Minibinder design against a fabid glutaredoxin

The target was a glutaredoxin from fabids.

Target sequence: MQEAIPYRTNWLSAGSRDPPVVIKMVSENAVIVFGKRGCCMCHVVKRLLLGLGVNPVVYEVEEDGEVKVIEELTRMVGLEDGSRSSSVQFPAVFVGGKLFGGLERVMATHISGELVPILKDAGALWL

Starting binder: DDDDDKKLIKKEKIKEYKKMLKDVYKEVKEEYKEKNGDDDIIEEIERVFDEFMKMIERLADKA

In silico complex, binder last:
């Protein structure tokens, strides 16, 4: 099954290389968290989501892969939304295939009551 | 005029966040001690913990 992501964007001519696994992971999972191995923030995000009944995929990035993963996520976010953004920062939480934010955003929306509807819209919560 | 129930729920959520952070901090710190014992990594974990606590306090203040 070939990836449907267009590789003709060609700012590197690198689109025919093995596609970064992160693009596939974001598209295939209702909630995924990217973070540095050993980062407290990633673990807190996971615990908060588990308490809501969501079991996110957590992808812990080793130090030597961190720059590459951040670049790919940043490129994906720029292509998807067309907005200008600085590089993605860890922890990066994706909901429904779109960058949601980091831990502060998760906590703020949990306090405000916005988080659960967002998770339901993404198919991460059915009830 | 104040909705005491809403303020109490928010305070309870903030308290839960602080407890969760403290528990995670202990777990992450213990994990890294078992694997490496590198004091530089432990200091970084403590710095990140302190930044997290400041983040939670900012969220509490915006209530």
């Amino acid at each position: 099954m070939q990836e449907a992501i267009p590789y003709r964007t060609n700012w590197l001519s690198a689109g025919s290389r093995d596609p970064p696994v992160v693009i596939k992971m974001v598209s295939e999972n209702a909630v995924i968290v990217f973070g540095k191995r050993g980062c407290c923030m990633c673990h807190v995000v996971k615990r908060l989501l588990l308490g809501l009944g969501v079991n996110p995929v957590v992808y812990e990035v080793e130090e030597d892969g961190e720059v590459k993963v951040i670049e790919e996520l940043t490129r994906m976010v720029g292509l998807e939304d067309g907005s200008r953004s600085s590089s993605v920062q860890f922890p990066a939480v994706f909901v429904g295939g779109k960058l949601f934010g980091g831990l502060e955003r998760v906590m703020a929306t949990h306090i405000s009551g916005e988080l659960v509807p967002i998770l339901k819209d993404a198919g991460a919560l059915w009830l | 005029d104040d909705d005491d129930d809403k303020k109490l729920i928010k305070k309870e959520k903030i308290k839960e966040y602080k407890k969760m952070l403290k528990d995670v901090y202990k777990e992450v710190k213990e994990e890294y001690k078992e694997k490496n014992g590198d004091d530089d990594i432990i200091e970084e974990i403590e710095r990140v913990f302190d930044e997290f606590m400041k983040m939670i306090e900012r969220l509490a203040d915006k209530a």

All structures and outcomes here are model predictions, and none was tested experimentally.

Step 1. In terms of predicted binding, V28M left the binder on par with the running best, the starting design. On the binder's first helix, Met28 lay against the target's Gly38, Cys40 and His43, just as valine had, so its extra length found no new partner. The substitution was dropped.

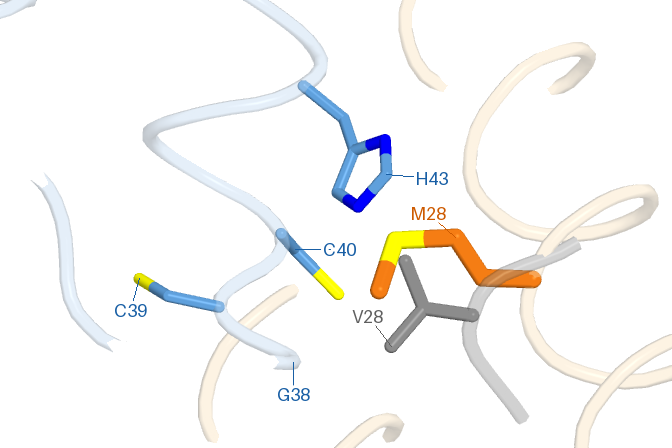
V28M beside the target's Gly38, Cys40 and His43, with the old side chain gray, the new one orange and target residues blue. Each close-up shows one of several predicted models, with close polar atoms joined by dashes; some don't hold up in repeat predictions, and the text doesn't count them.

Step 2. Taken on its own, V48E appeared to favor predicted binding and was kept. On the binder's second helix, Val48 had rested on the target's Met41, whereas Glu48 hydrogen-bonded to the backbone of Cys40. That cysteine begins a target helix, where exposed backbone amides plausibly suit a carboxylate.

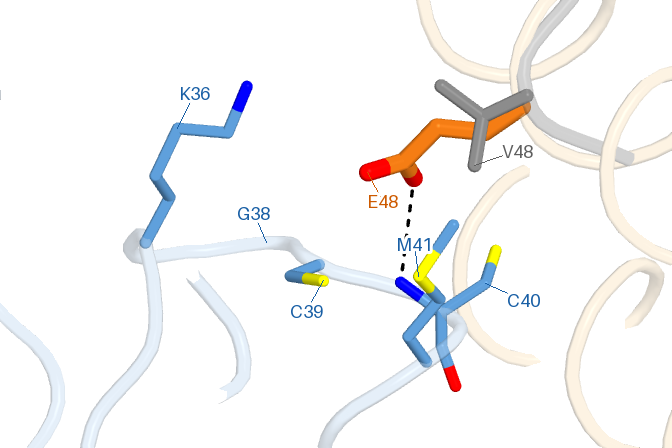
V48E with the target's Cys39, Cys40 and Met41.

Step 3. With K13R, the modelled complex seemed just as tightly bound, and lysine stayed. Both long, positive side chains reached from the first helix to the target's His110 and Ile111. The hydrogen bond merely moved from the histidine's backbone to its side chain.

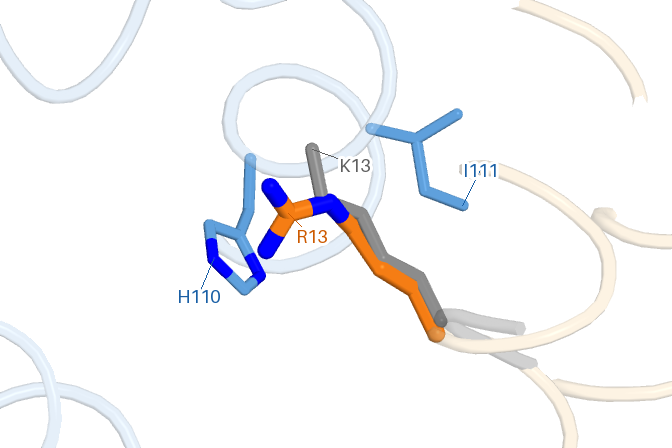
K13R with the target's His110 and Ile111.

Step 4. E27I+Y32H+L59M gave a binder predicted to match the running best and was not kept. Ile27 gave up the salt bridge to the target's Arg47, His32 lost tyrosine's contact with Gly38, and Met59 held Met107 and Ala108 but not Glu104. The binder's Arg58 also lost its salt bridge to Glu104. Either these contacts mattered little or the effects offset each other.

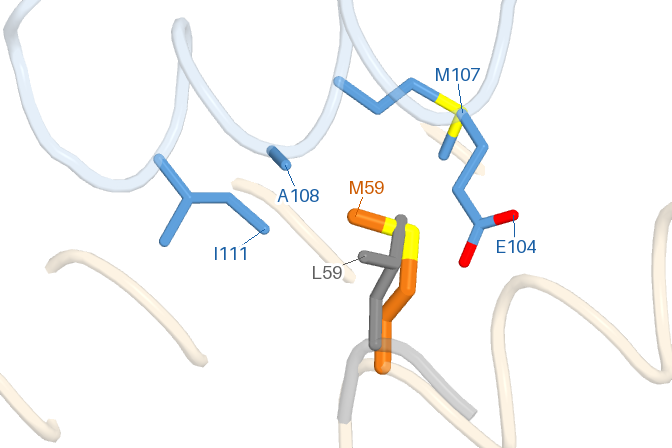
L59M with the target's Glu104, Met107, Ala108 and Ile111.

Step 5. K35T+I56W+L59D appeared to disfavor predicted binding and was discarded. Lys35 had sat near the like-charged Arg37 of the target, Ile56 on Met107, and Leu59 on Glu104, Met107 and Ala108. The variant could not be placed reliably, so its contacts were unknown. Tryptophan may have been too bulky, or aspartate unsuited to a largely nonpolar patch beside Glu104, but neither was tried alone.

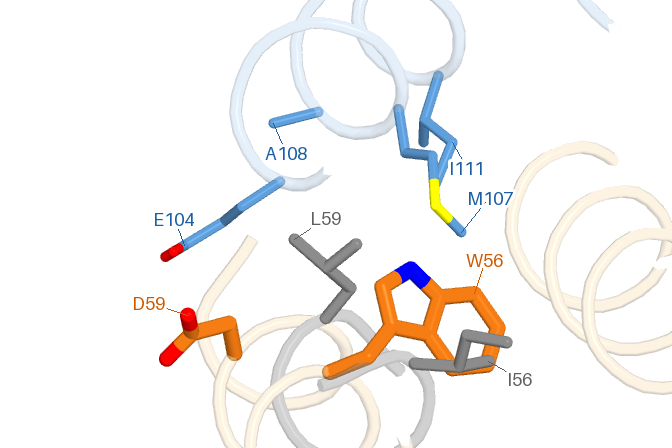
I56W and L59D with the target's Glu104, Met107, Ala108 and Ile111.

Step 6. With K6M, the complex was predicted to hold together about as well as the running best, which stood. Lys6, early in the binder's first helix, had no lasting target contact, and methionine only grazed the target's Ile111, probably too lightly to matter.

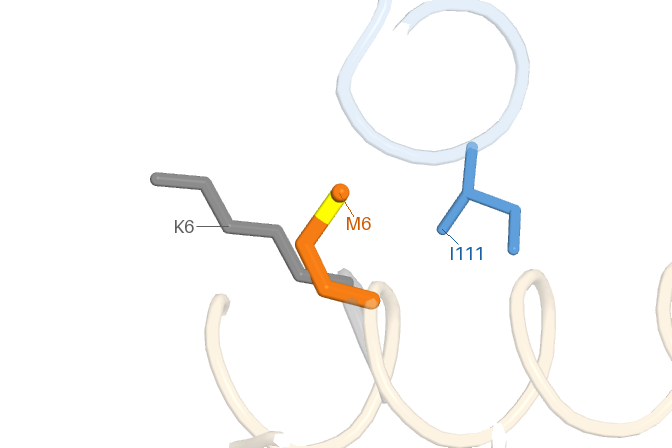
K6M near the target's Ile111.

Step 7. For binding the target, E44R made the binder superior to the running best in the prediction and was carried forward. Glu44, on the second helix, had only brushed the target's Lys36. Arginine lay against that lysine and hydrogen-bonded to the backbone of Arg37, which presumably outweighed the nearby positive charge. Elsewhere, the binder's Met20 regained contact with the target's Val44, Lys62 replaced Arg58 as the partner of Glu104, and Glu48 lost its backbone bond.

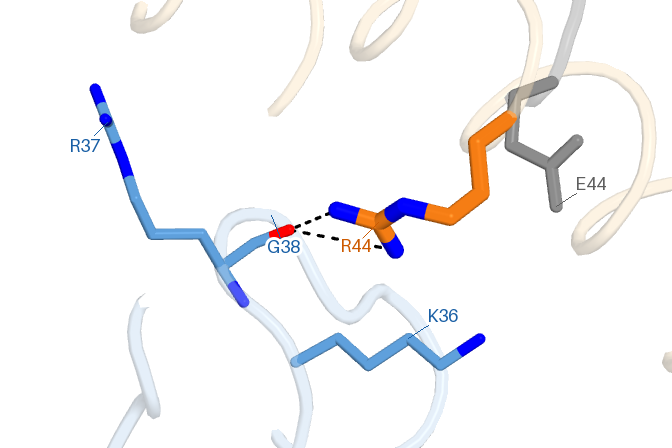
E44R with the target's Lys36, Arg37 and Gly38.

Step 8. Taken together, V28L+R44A+F52L appeared neutral for predicted binding and was dropped. Ala44 lost arginine's hold on the target's Lys36 and Arg37, and Leu28 traded Gly38 for His43. Leu52 reached the target's Met41, Val44 and Leu103, where phenylalanine had touched only Met41, and the binder's Glu48 recovered its bond to Cys40. These gains may have balanced the loss of arginine.

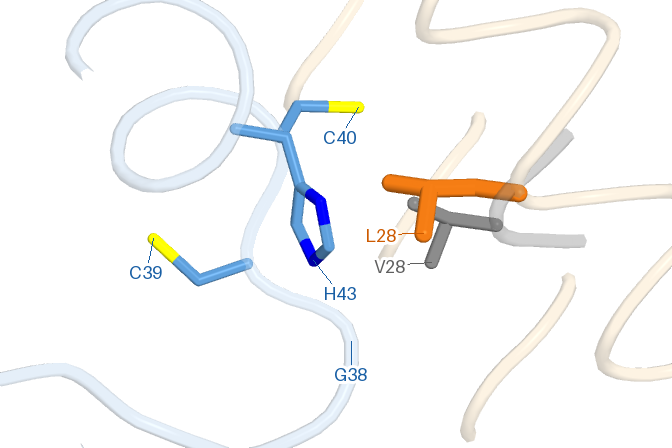
V28L with the target's Gly38, Cys40 and His43.

Step 9. With K13R, now on the design carrying Arg44, the modelled complex again seemed equally tight, and lysine remained. Both residues lay on the target's His110 and Ile111. The binder's Arg58 regained its salt bridge to Glu104, without evident benefit.

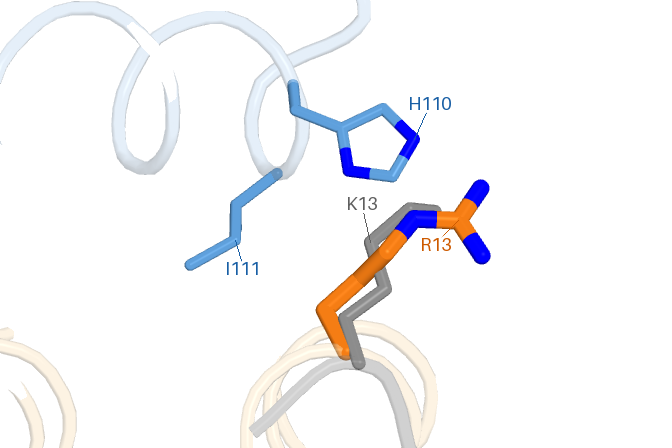
K13R beside the target's His110 and Ile111.

Step 10. K10M+F52M+L59Q was predicted to bind better than the running best and replaced it. Met10 kept lysine's contact with the target's Ile111, now without a charge. Met52 spread from the target's Met41 to Cys40, Val44 and Leu103, perhaps because a flexible chain fitted there better than a ring. Gln59 kept Ala108 and exchanged Glu104 and Met107 for Ile111. The binder's Glu48 bonded to Cys40 again, while Tyr17 lost its bond to the Met107 backbone. No single substitution could be credited.

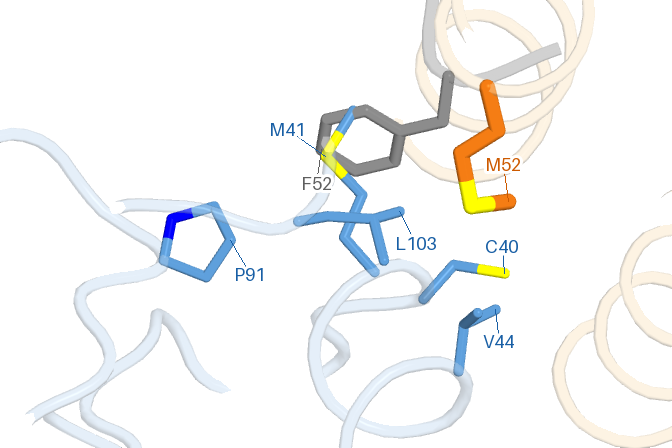
F52M with the target's Cys40, Met41, Val44 and Leu103.

Step 11. By itself, Y17L appeared to favor predicted binding and was kept. On the first helix, leucine retained tyrosine's contacts with the target's Leu48, Met107, His110 and Ile111, losing the hydrogen bond to His110. The binder's Ile14 also came to rest on Ile111. A smaller, wholly nonpolar residue may have let the helix settle better on this mostly hydrophobic patch.

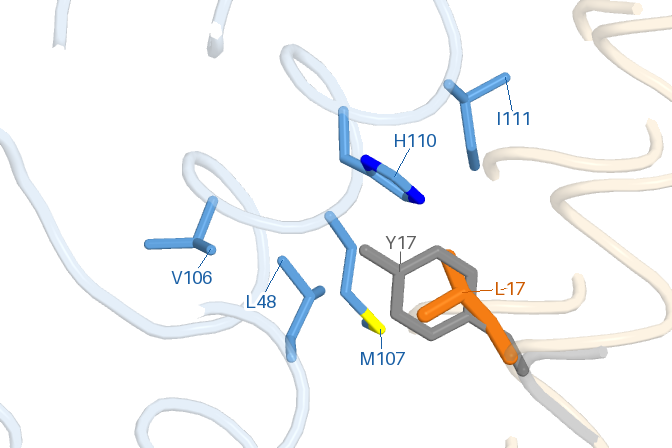
Y17L with the target's Leu48, Met107, His110 and Ile111.

Step 12. With L21V+Y25H+Q59F, the complex seemed just as tightly bound in the model, so none was kept. The shorter Val21 still touched the target's Val44 but no longer Met107. His25, like tyrosine, only skimmed Cys40. Phe59 added Glu104 and Met107 to glutamine's partners, Ala108 and Ile111, for no net gain.

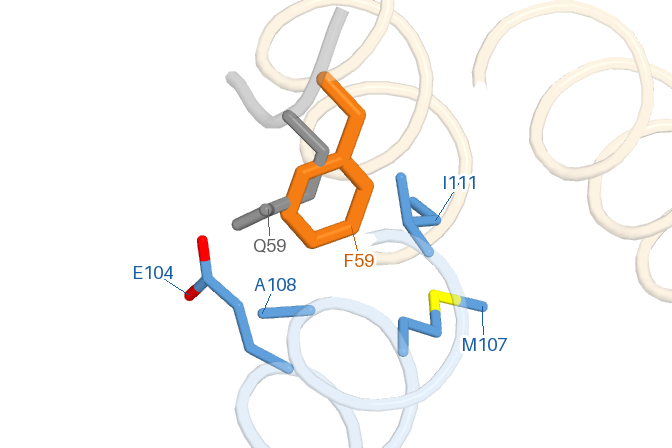
Q59F with the target's Glu104, Met107, Ala108 and Ile111.

Step 13. In terms of predicted binding, Q59F alone was on par with the running best, and glutamine stayed. Near the end of the second helix, the ring added the target's Met107 to Ala108 and Ile111, while the binder's Val28 lost Cys40. The position apparently accepted polar and aromatic residues alike.

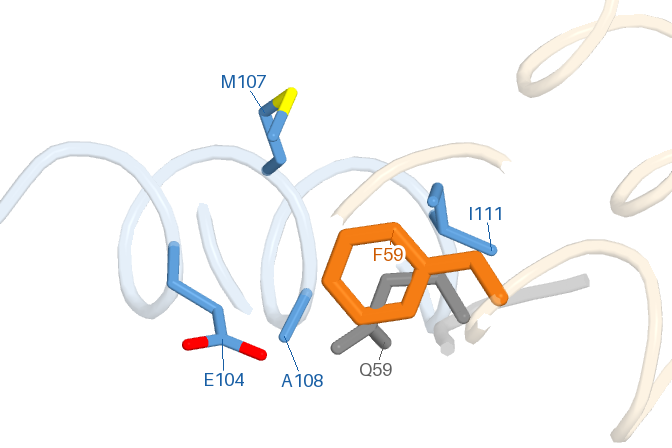
Q59F beside the target's Met107, Ala108 and Ile111.

Step 14. On its own, I56L appeared neutral for predicted binding and was dropped. Ile56, on the second helix, had just reached the target's Met107 and Ile111. Leucine sat more firmly on Met107, and the binder's Gln59 gained a hydrogen bond to Glu104, but these adjustments were presumably too small to count.

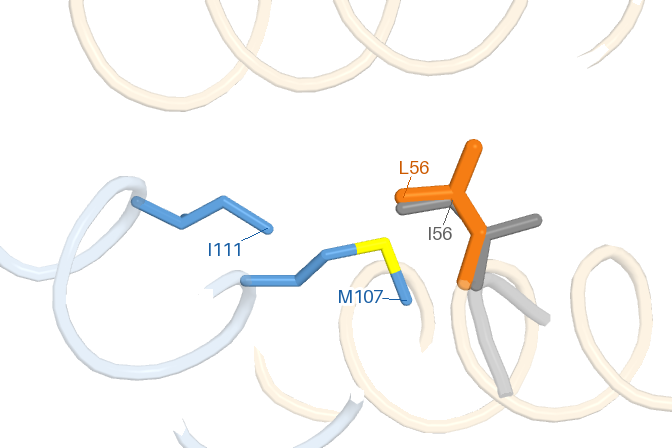
I56L with the target's Met107 and Ile111.

Step 15. With K13R on the design carrying Leu17, the predicted complex was again about as tight, and lysine was retained. Arginine kept lysine's packing and its bond to the target's His110 backbone, and added a bond to the Ile111 backbone. Competition from water may have made that bond worth little.

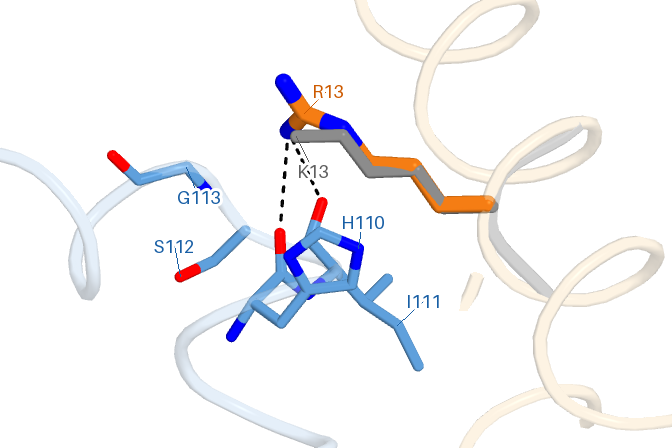
K13R with the target's His110, Ile111, Ser112 and Gly113.

Step 16. D23E left predicted binding level with the running best and was not kept. Asp23, on the first helix, had made only glancing contact with the target's Arg47, and the longer glutamate found no steady partner.

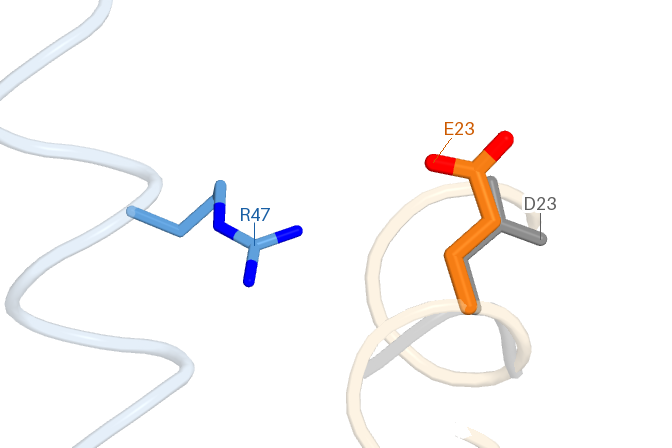
D23E near the target's Arg47.

The best design overall came from step 11 and carried K10M+Y17L+E44R+V48E+F52M+L59Q. It was predicted to bind far better than the starting binder, with a confidently modelled interface.

Final binder: DDDDDKKLIMKEKIKELKKMLKDVYKEVKEEYKEKNGDDDIIERIEREFDEMMKMIERQADKA

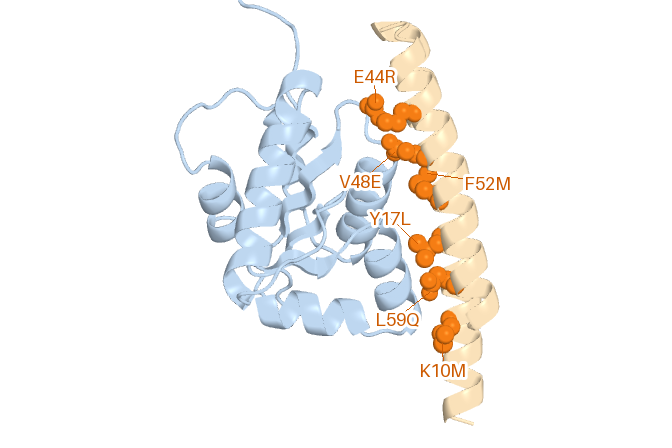
The final complex, with the target pale blue, the binder pale orange and side chains that differ from the start as orange spheres.

The predictions favored two helices covering the target's nonpolar surface with mostly aliphatic side chains. On the first, the binder's Met10, Ile14, Leu17, Met20, Leu21, Val24 and Val28 ran from the target's Ile111 across Met107, Leu48 and Val44 to Cys40, with leucine preferred to tyrosine at position 17. On the second, the binder's Met52 and Met55 covered the target's Met41 and Leu103.

Around the target's Lys36 to Met41, the predictions favored polar side chains able to bond to backbone: glutamate at binder position 48 and arginine at 44. Binder position 13 took lysine or arginine, and 59 took glutamine or phenylalanine. The salt bridges from the binder's Glu27 and Arg58 to the target's Arg47 and Glu104 seemed dispensable, and changes at peripheral binder positions 6 and 23 brought no predicted gain. The combination to avoid was K35T+I56W+L59D, possibly because it put bulk and negative charge against the target's Glu104 to Ala108 patch.